Mutating a minibinder against 40S ribosomal protein S7

The target is 40S ribosomal protein S7 from Eutheria.

Target sequence: FFSASAKIVKPNGEKPDEFESGISQALLELEMNSDLKAQLRELNITAAKEIEVGGGRKAIIIFVPVLQLKSFQKIQVRLVRELEKKFSGKHVVFIAQRRILPKPTRKSRTKNKQKRTRSLTLTSV

Starting binder: PLRLRVIIEFPDGGDRLIVDILAATLEPNSPEDRRILENIGRQTARILAREEGRPYTIRIRYLDDDDQ

In silico complex, binder last:
Amino acid sequence: FFSASAKIVKPNGEKPDEFESGISQALLELEMNSDLKAQLRELNITAAKEIEVGGGRKAIIIFVPVLQLKSFQKIQVRLVRELEKKFSGKHVVFIAQRRILPKPTRKSRTKNKQKRTRSLTLTSV
Amino acid sequence: PLRLRVIIEFPDGGDRLIVDILAATLEPNSPEDRRILENIGRQTARILAREEGRPYTIRIRYLDDDDQ
Repeated sequence: FFSASAKIVKPNGEKPDEFESGISQALLELEMNSDLKAQLRELNITAAKEIEVGGGRKAIIIFVPVLQLKSFQKIQVRLVRELEKKFSGKHVVFIAQRRILPKPTRKSRTKNKQKRTRSLTLTSV
Repeated sequence: PLRLRVIIEFPDGGDRLIVDILAATLEPNSPEDRRILENIGRQTARILAREEGRPYTIRIRYLDDDDQ
């Protein structure tokens, strides 16, 4: 037997919803029944959403780990074509996201190791 | 394939969320396909930003081979 959620790993251990499980199942079927098995074996998605994009058409957004984005890119044309067969009339896109933190400022509220050195600053410059 | 980068900036923390979108079947020379991808990008960014519950701005740019 197969698990419908075998190709999805959600953050924080959340359970996939019915749509996400359907996408995972489609990817599992491609892995088991196509020549993409080796390429898909170690890949997973993290979420899937469906959105409206205008003109009555919908798009399937498939979230992938940022470290795996290039691996999905290598097979994306085959993958999208197969997914479009199952989800006729919808666009399929792969999305990765990453967070860029602000740089620590050099003048931030770090503890002052110079203590009471303002007069020393006048002499050490 | 057409690639889009959506940059969500959060002024309160100074952090950014970079969202890269691969659109395997959208043509780079099609104005209609570009409009579709931009709409997907904006809608995706709104969903992600609203989950944060913070003020945000959104910018969009296309990626070419030089952008990594």

All structures here are computed models of the complex, and the binding outcomes are predictions drawn from them, not measurements.

Variant 1. After P1D and R5K, the binder is predicted to lose affinity relative to the template, meaning the best design so far, here the starting binder. In a binder loop, D1 forms a hydrogen bond to target Q76, which proline only grazes. On the first strand, K5 keeps a positive charge near target R98, as arginine does. Binder A24 also loses its packing against target V80, but neither mutation can be singled out as the cause. Both are dropped.

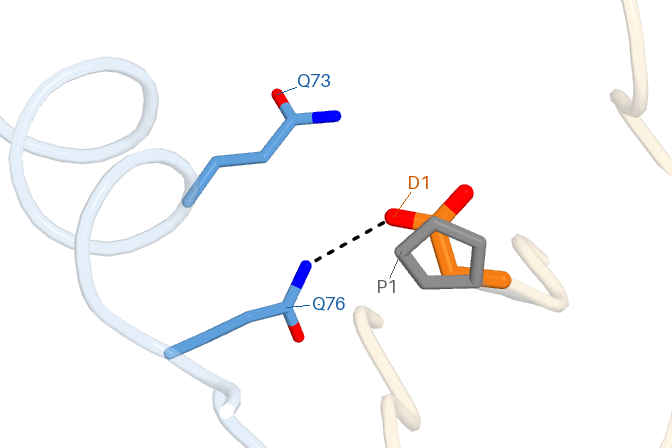
Binder mutation P1D beside target Q73 and Q76, with the old side chain in gray, the new one in orange and target residues in blue. Dashes in these pictures mark polar contacts in a single prediction; only those that persist from model to model count as bonds in the text.

Variant 2. I18E and I40Q are evaluated together, and the predicted effect on binding is strongly unfavorable. On the binder's second strand, E18 keeps the backbone hydrogen bond with target R98 and trades packing against it for a salt bridge. On the first helix, I40 sits against target I51, V53, A59 and V93, whereas Q40 only brushes target H91 and V93. Placing a polar amide on that hydrophobic patch is a likely cost, though it is not tested alone. The binder's A24 and T25 lose contacts too, and the template stands.

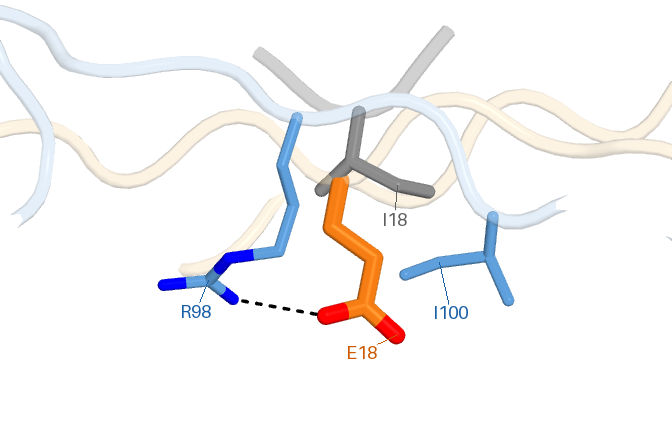
Binder mutation I18E with target R98 and I100.

Variant 3. Should the binder carry V19Y, its affinity is expected to fall. The tyrosine, on the second strand, packs against target I95 and Q97, which valine hardly reaches. However, binder D20 loses its backbone hydrogen bond with target A96, and binder L22 stops packing against target L69 and F94. The large ring seems to gain its own contacts by unseating the strand around it, and it is not kept.

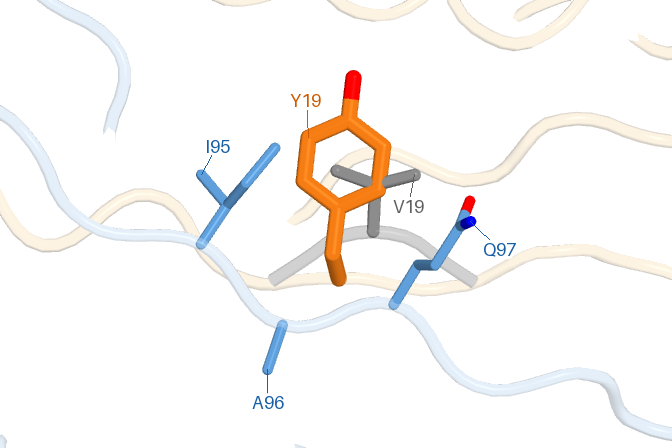
Binder mutation V19Y with target I95, A96 and Q97.

Variant 4. With N39F and E51K, both on the first helix, the binder is predicted to associate about as readily as the template. F39 still rests on target V53 but cannot make asparagine's hydrogen bond to its backbone. K51 gives up the salt bridge with target K49 and finds no stable partner. These polar contacts appear dispensable, at least in this combination. The template is unchanged.

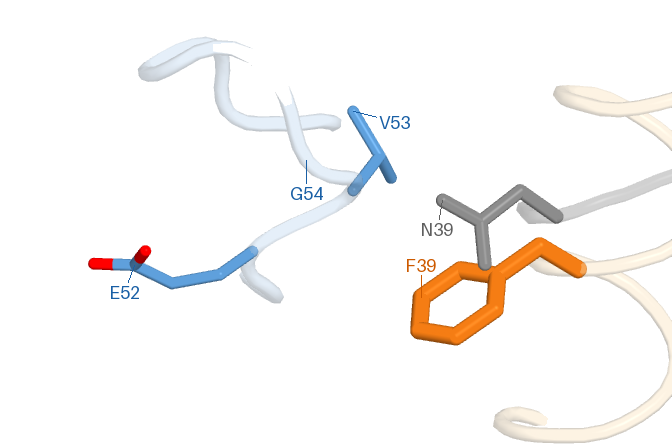
Binder mutation N39F with target E52, V53 and G54.

Variant 5. After I18Q, the binder shows a predicted gain in affinity over the template. Glutamine retains the backbone hydrogen bond with target R98 and the packing against target I100, although it does not pack against R98 in this model. Binder R5 is also no longer close to target R98. Reduced repulsion between these arginines may contribute, but the contacts offer no firm explanation. This variant becomes the template.

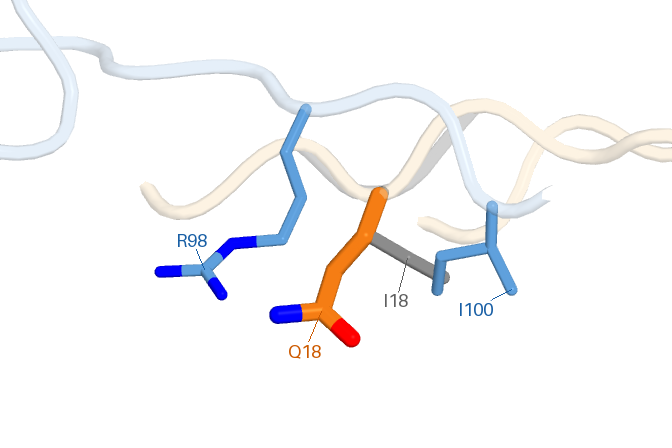
Binder mutation I18Q with target R98 and I100.

Variant 6. T25R is assessed for its effect on binding, and the computed call is neutral. In the loop after the binder's second strand, threonine lies against target V80 and hydrogen bonds to target E84. Arginine packs against both and forms a salt bridge with E84, while the backbone of binder A24 gains a hydrogen bond to target Q76. One polar link to E84 seems about as useful as the other, so T25 stays.

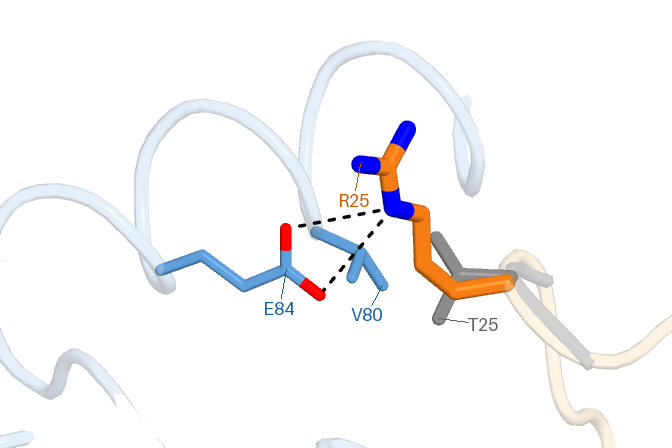
Binder mutation T25R with target V80 and E84.

Variant 7. If the binder carries I21S, its predicted affinity falls sharply. Isoleucine extends from the second strand onto target V93 and I95, while the small, polar serine scarcely meets them or target F94. Binder L37 picks up a contact with target V93, apparently too little to replace the lost hydrophobic packing. The template keeps I21.

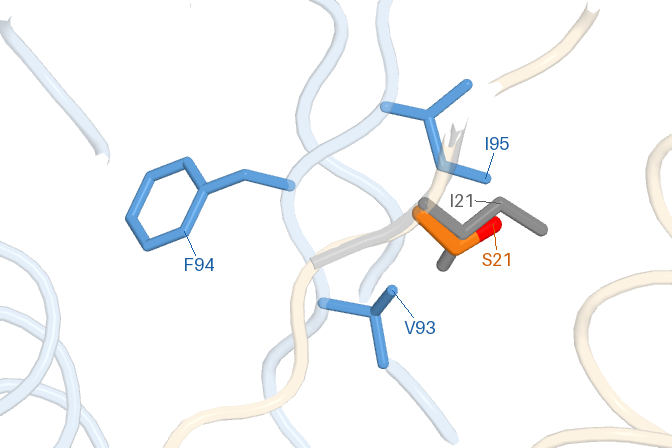
Binder mutation I21S with target V93, F94 and I95.

Variant 8. The binder bearing V19L and L26M is predicted to associate more readily than the template. L19 reaches target I95 and Q97, as tyrosine does in variant 3, but leaves the neighboring backbone pairing intact. In the loop, M26 settles against target H91, which leucine only skims. Some packing from the binder's helix onto target I51 and Q97 is lost. The added reach of either side chain could explain the gain, and both mutations join Q18 in the new template.

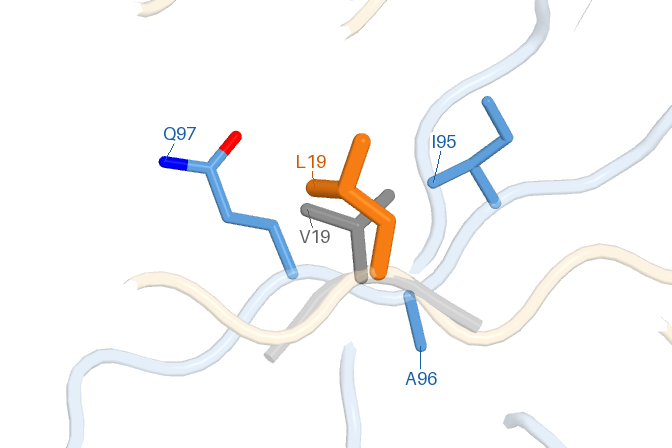
Binder mutation V19L with target I95, A96 and Q97.

Variant 9. After Q18N and M26L, the binder shows a large predicted loss in affinity. Asparagine, one methylene shorter than glutamine, holds the backbone hydrogen bond with target R98 but lacks the packing that Q18 makes against target R98 and I100 in the current template. Returning to L26 largely gives up the contact with target H91. Both sites plausibly suffer from shorter reach, in unknown proportion, and neither mutation is kept.

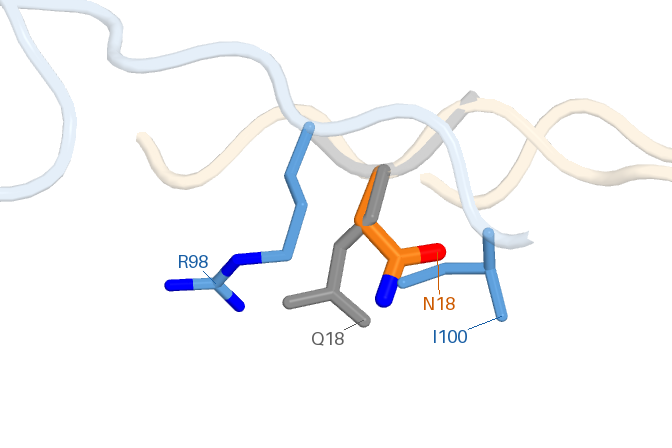
Binder mutation Q18N with target R98 and I100.

Variant 10. F10Y and I21V are evaluated as a pair, and the prediction is neutral. Binder position 10, on the first strand, has only marginal contact with target R99 with either ring. V21 preserves isoleucine's packing against target V93 and I95. Set beside the serine result, this suggests that position 21 can shrink a little provided it stays hydrophobic. The template does not change.

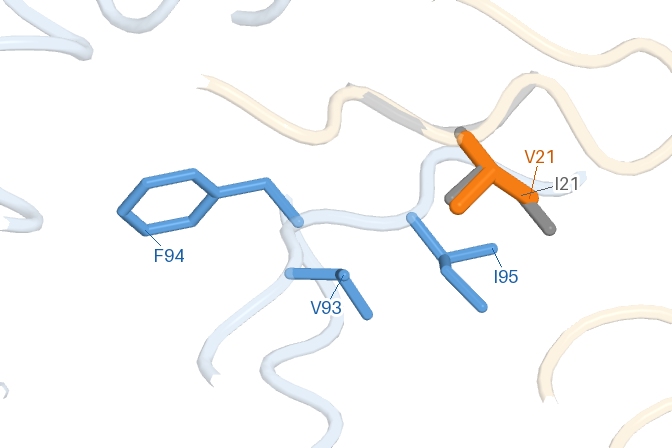
Binder mutation I21V with target V93, F94 and I95.

Variant 11. Should the current template carry T25R, its affinity is expected to hold steady. Arginine again replaces the hydrogen bond to target E84 with a salt bridge and stays against target V80. Here it also brings a positive charge near target R81, against which threonine packs. Attraction and repulsion may offset each other, although variant 6 is neutral without that repulsion. T25 is retained.

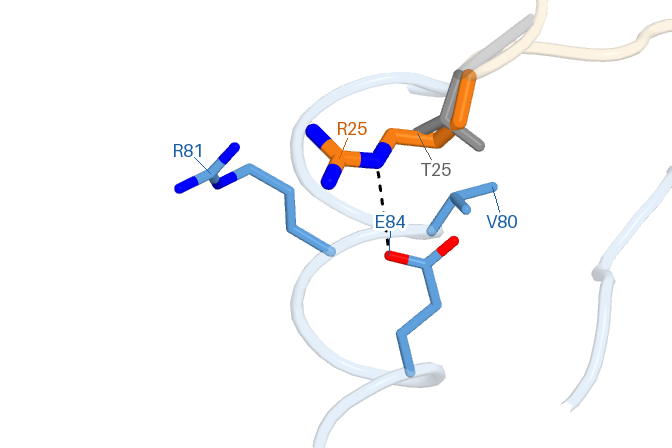
Binder mutation T25R with target V80, R81 and E84.

Variant 12. The E51R binder is modelled as associating about as readily as the template. Its helix now presents a like charge to target K49 in place of a salt bridge, and binder L48 loses its packing against target F63. As in variant 4, reversing this charge has little effect, perhaps because long, flexible side chains can turn toward water. E51 remains.

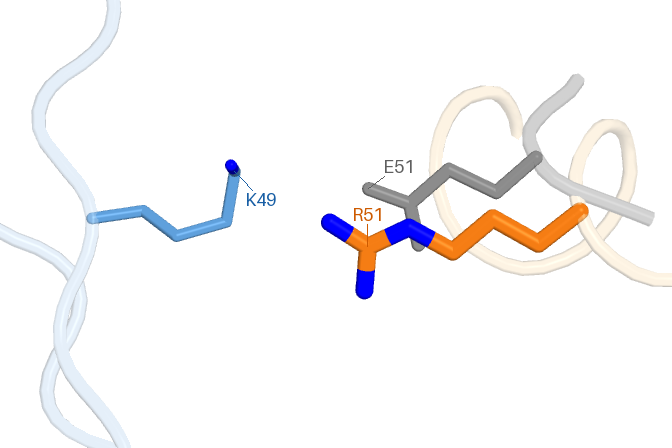
Binder mutation E51R with target K49.

Variant 13. After Q18I, which restores the starting residue, predicted affinity is on a par with the template. Both side chains pack against target R98 and I100, and the backbone hydrogen bond with R98 persists. On the binder's helix, N39 and I47 lose contacts with target V53 and K49, respectively. Glutamine's advantage in variant 5 thus seems to depend on the surrounding sequence. The template keeps Q18.

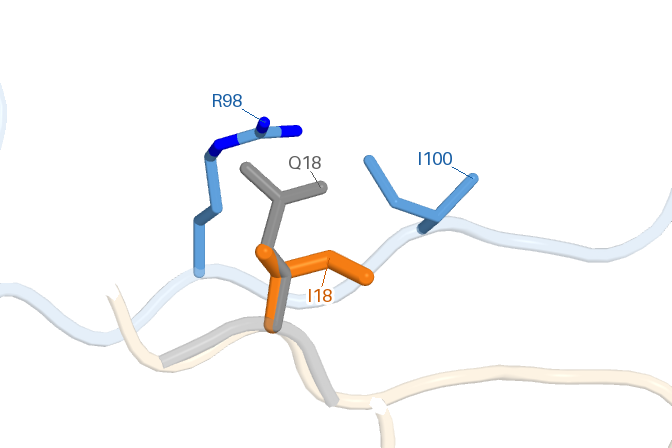
Binder mutation Q18I with target R98 and I100.

Variant 14. Q18I is next evaluated together with A24G, and the computed effect on binding is unfavorable. I18 makes the same contacts as in variant 13, where it is neutral alone, so the loss points to A24G. Alanine in the binder's loop nestles against Q76, V77 and V80 on a target helix, whereas glycine offers only a backbone hydrogen bond to Q76. Binder T25 also loses its hydrogen bond to target E84. Removing the methyl group probably both sheds packing and loosens the loop. The pair is discarded.

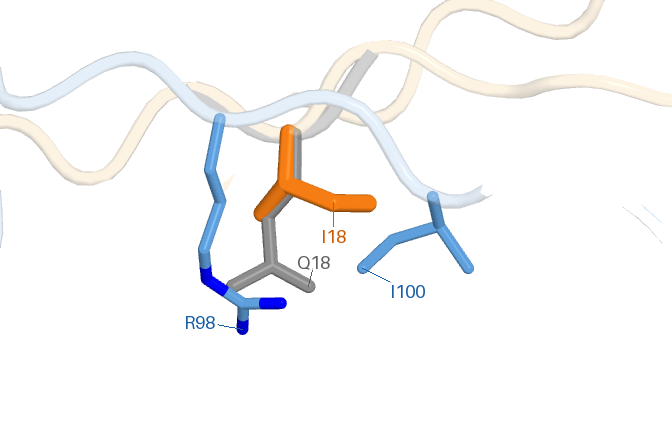
Binder mutation Q18I in the double variant, with target R98 and I100.

Variant 15. If the binder carries Q18L, its predicted affinity stays about level. Leucine reproduces the backbone hydrogen bond with target R98 and the packing against target R98 and I100. Glutamine, isoleucine and leucine all make these contacts in this template, suggesting that packing matters more here than an amide group. Q18 stays.

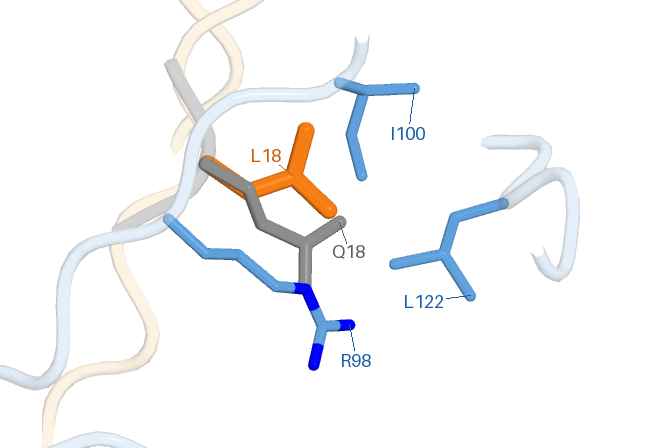
Binder mutation Q18L with target R98, I100 and L122.

Variant 16. With D20H and L22A on its second strand, the binder is predicted to associate far less readily than the template. H20 keeps the backbone pairing with target A96, packs against target L69 and hydrogen bonds to target Q73. A22 keeps the backbone pairing with target F94 and adds a backbone hydrogen bond to target Q76, but leucine's packing against target L69, Q73 and F94 disappears. That loss is the likelier cause, though histidine cannot be ruled out. Neither mutation is carried forward.

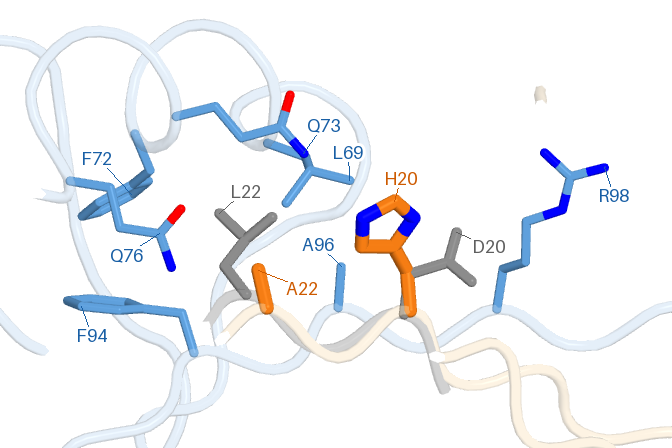
Binder mutations L22A and D20H with target L69, F72, Q73, Q76, F94, A96 and R98.

Variant 17. After A23V, the binder shows a large computed loss in affinity relative to the template. Alanine, at the end of the second strand, lightly touches target Q76 and V93, and valine only grazes Q76. These direct contacts do not explain so large a change. Binder T25 loses its hydrogen bond to target E84, while binder L22 and I40 gain contacts with target F72 and H91, so the branched side chain may shift how the binder sits. A23 is kept.

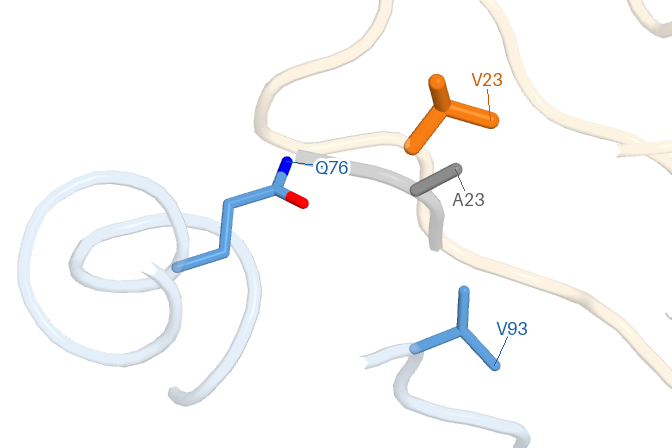
Binder mutation A23V with target Q76 and V93.

The best design overall is variant 8, which carries I18Q, V19L and L26M. It is predicted to bind far better than the starting binder, and its interface is modelled with confidence.

Final binder: PLRLRVIIEFPDGGDRLQLDILAATMEPNSPEDRRILENIGRQTARILAREEGRPYTIRIRYLDDDDQ

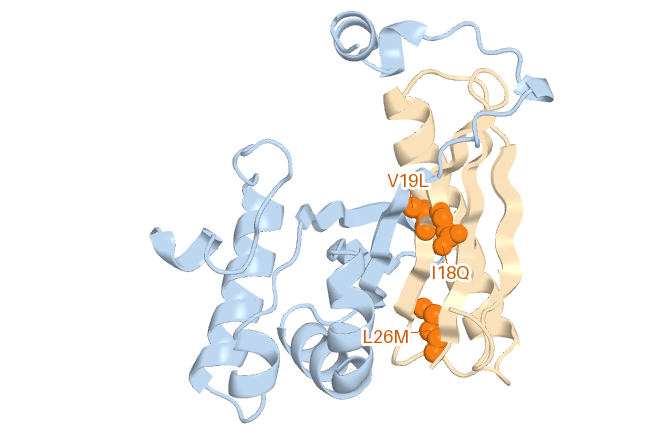
The whole final complex, with the target in pale blue, the binder in pale orange and side chains that differ from the start as orange spheres.

Against this target, the predictions favor a binder strand that pairs through the backbone of positions 16, 18, 20 and 22 with target I100, R98, A96 and F94, supported by hydrophobic packing. On the binder, they favor isoleucine or valine at 21 and a side chain able to pack at 18, such as glutamine, isoleucine or leucine. Evidence from paired mutations also supports leucine at 19 and 22, methionine at 26 and isoleucine at 40. Alanine is preferred at 23 and 24, where the strand turns into a loop, and either threonine or arginine at 25 can engage target E84.

The changes to avoid in the binder are serine at 21, a bulky tyrosine at 19, valine at 23 and glycine at 24, and probably also asparagine at 18, alanine at 22 and a polar residue at 40. Adding a salt bridge at 25 or removing one at 51 makes little difference to predicted affinity, so the models favor putting close packing and undisturbed strand pairing first.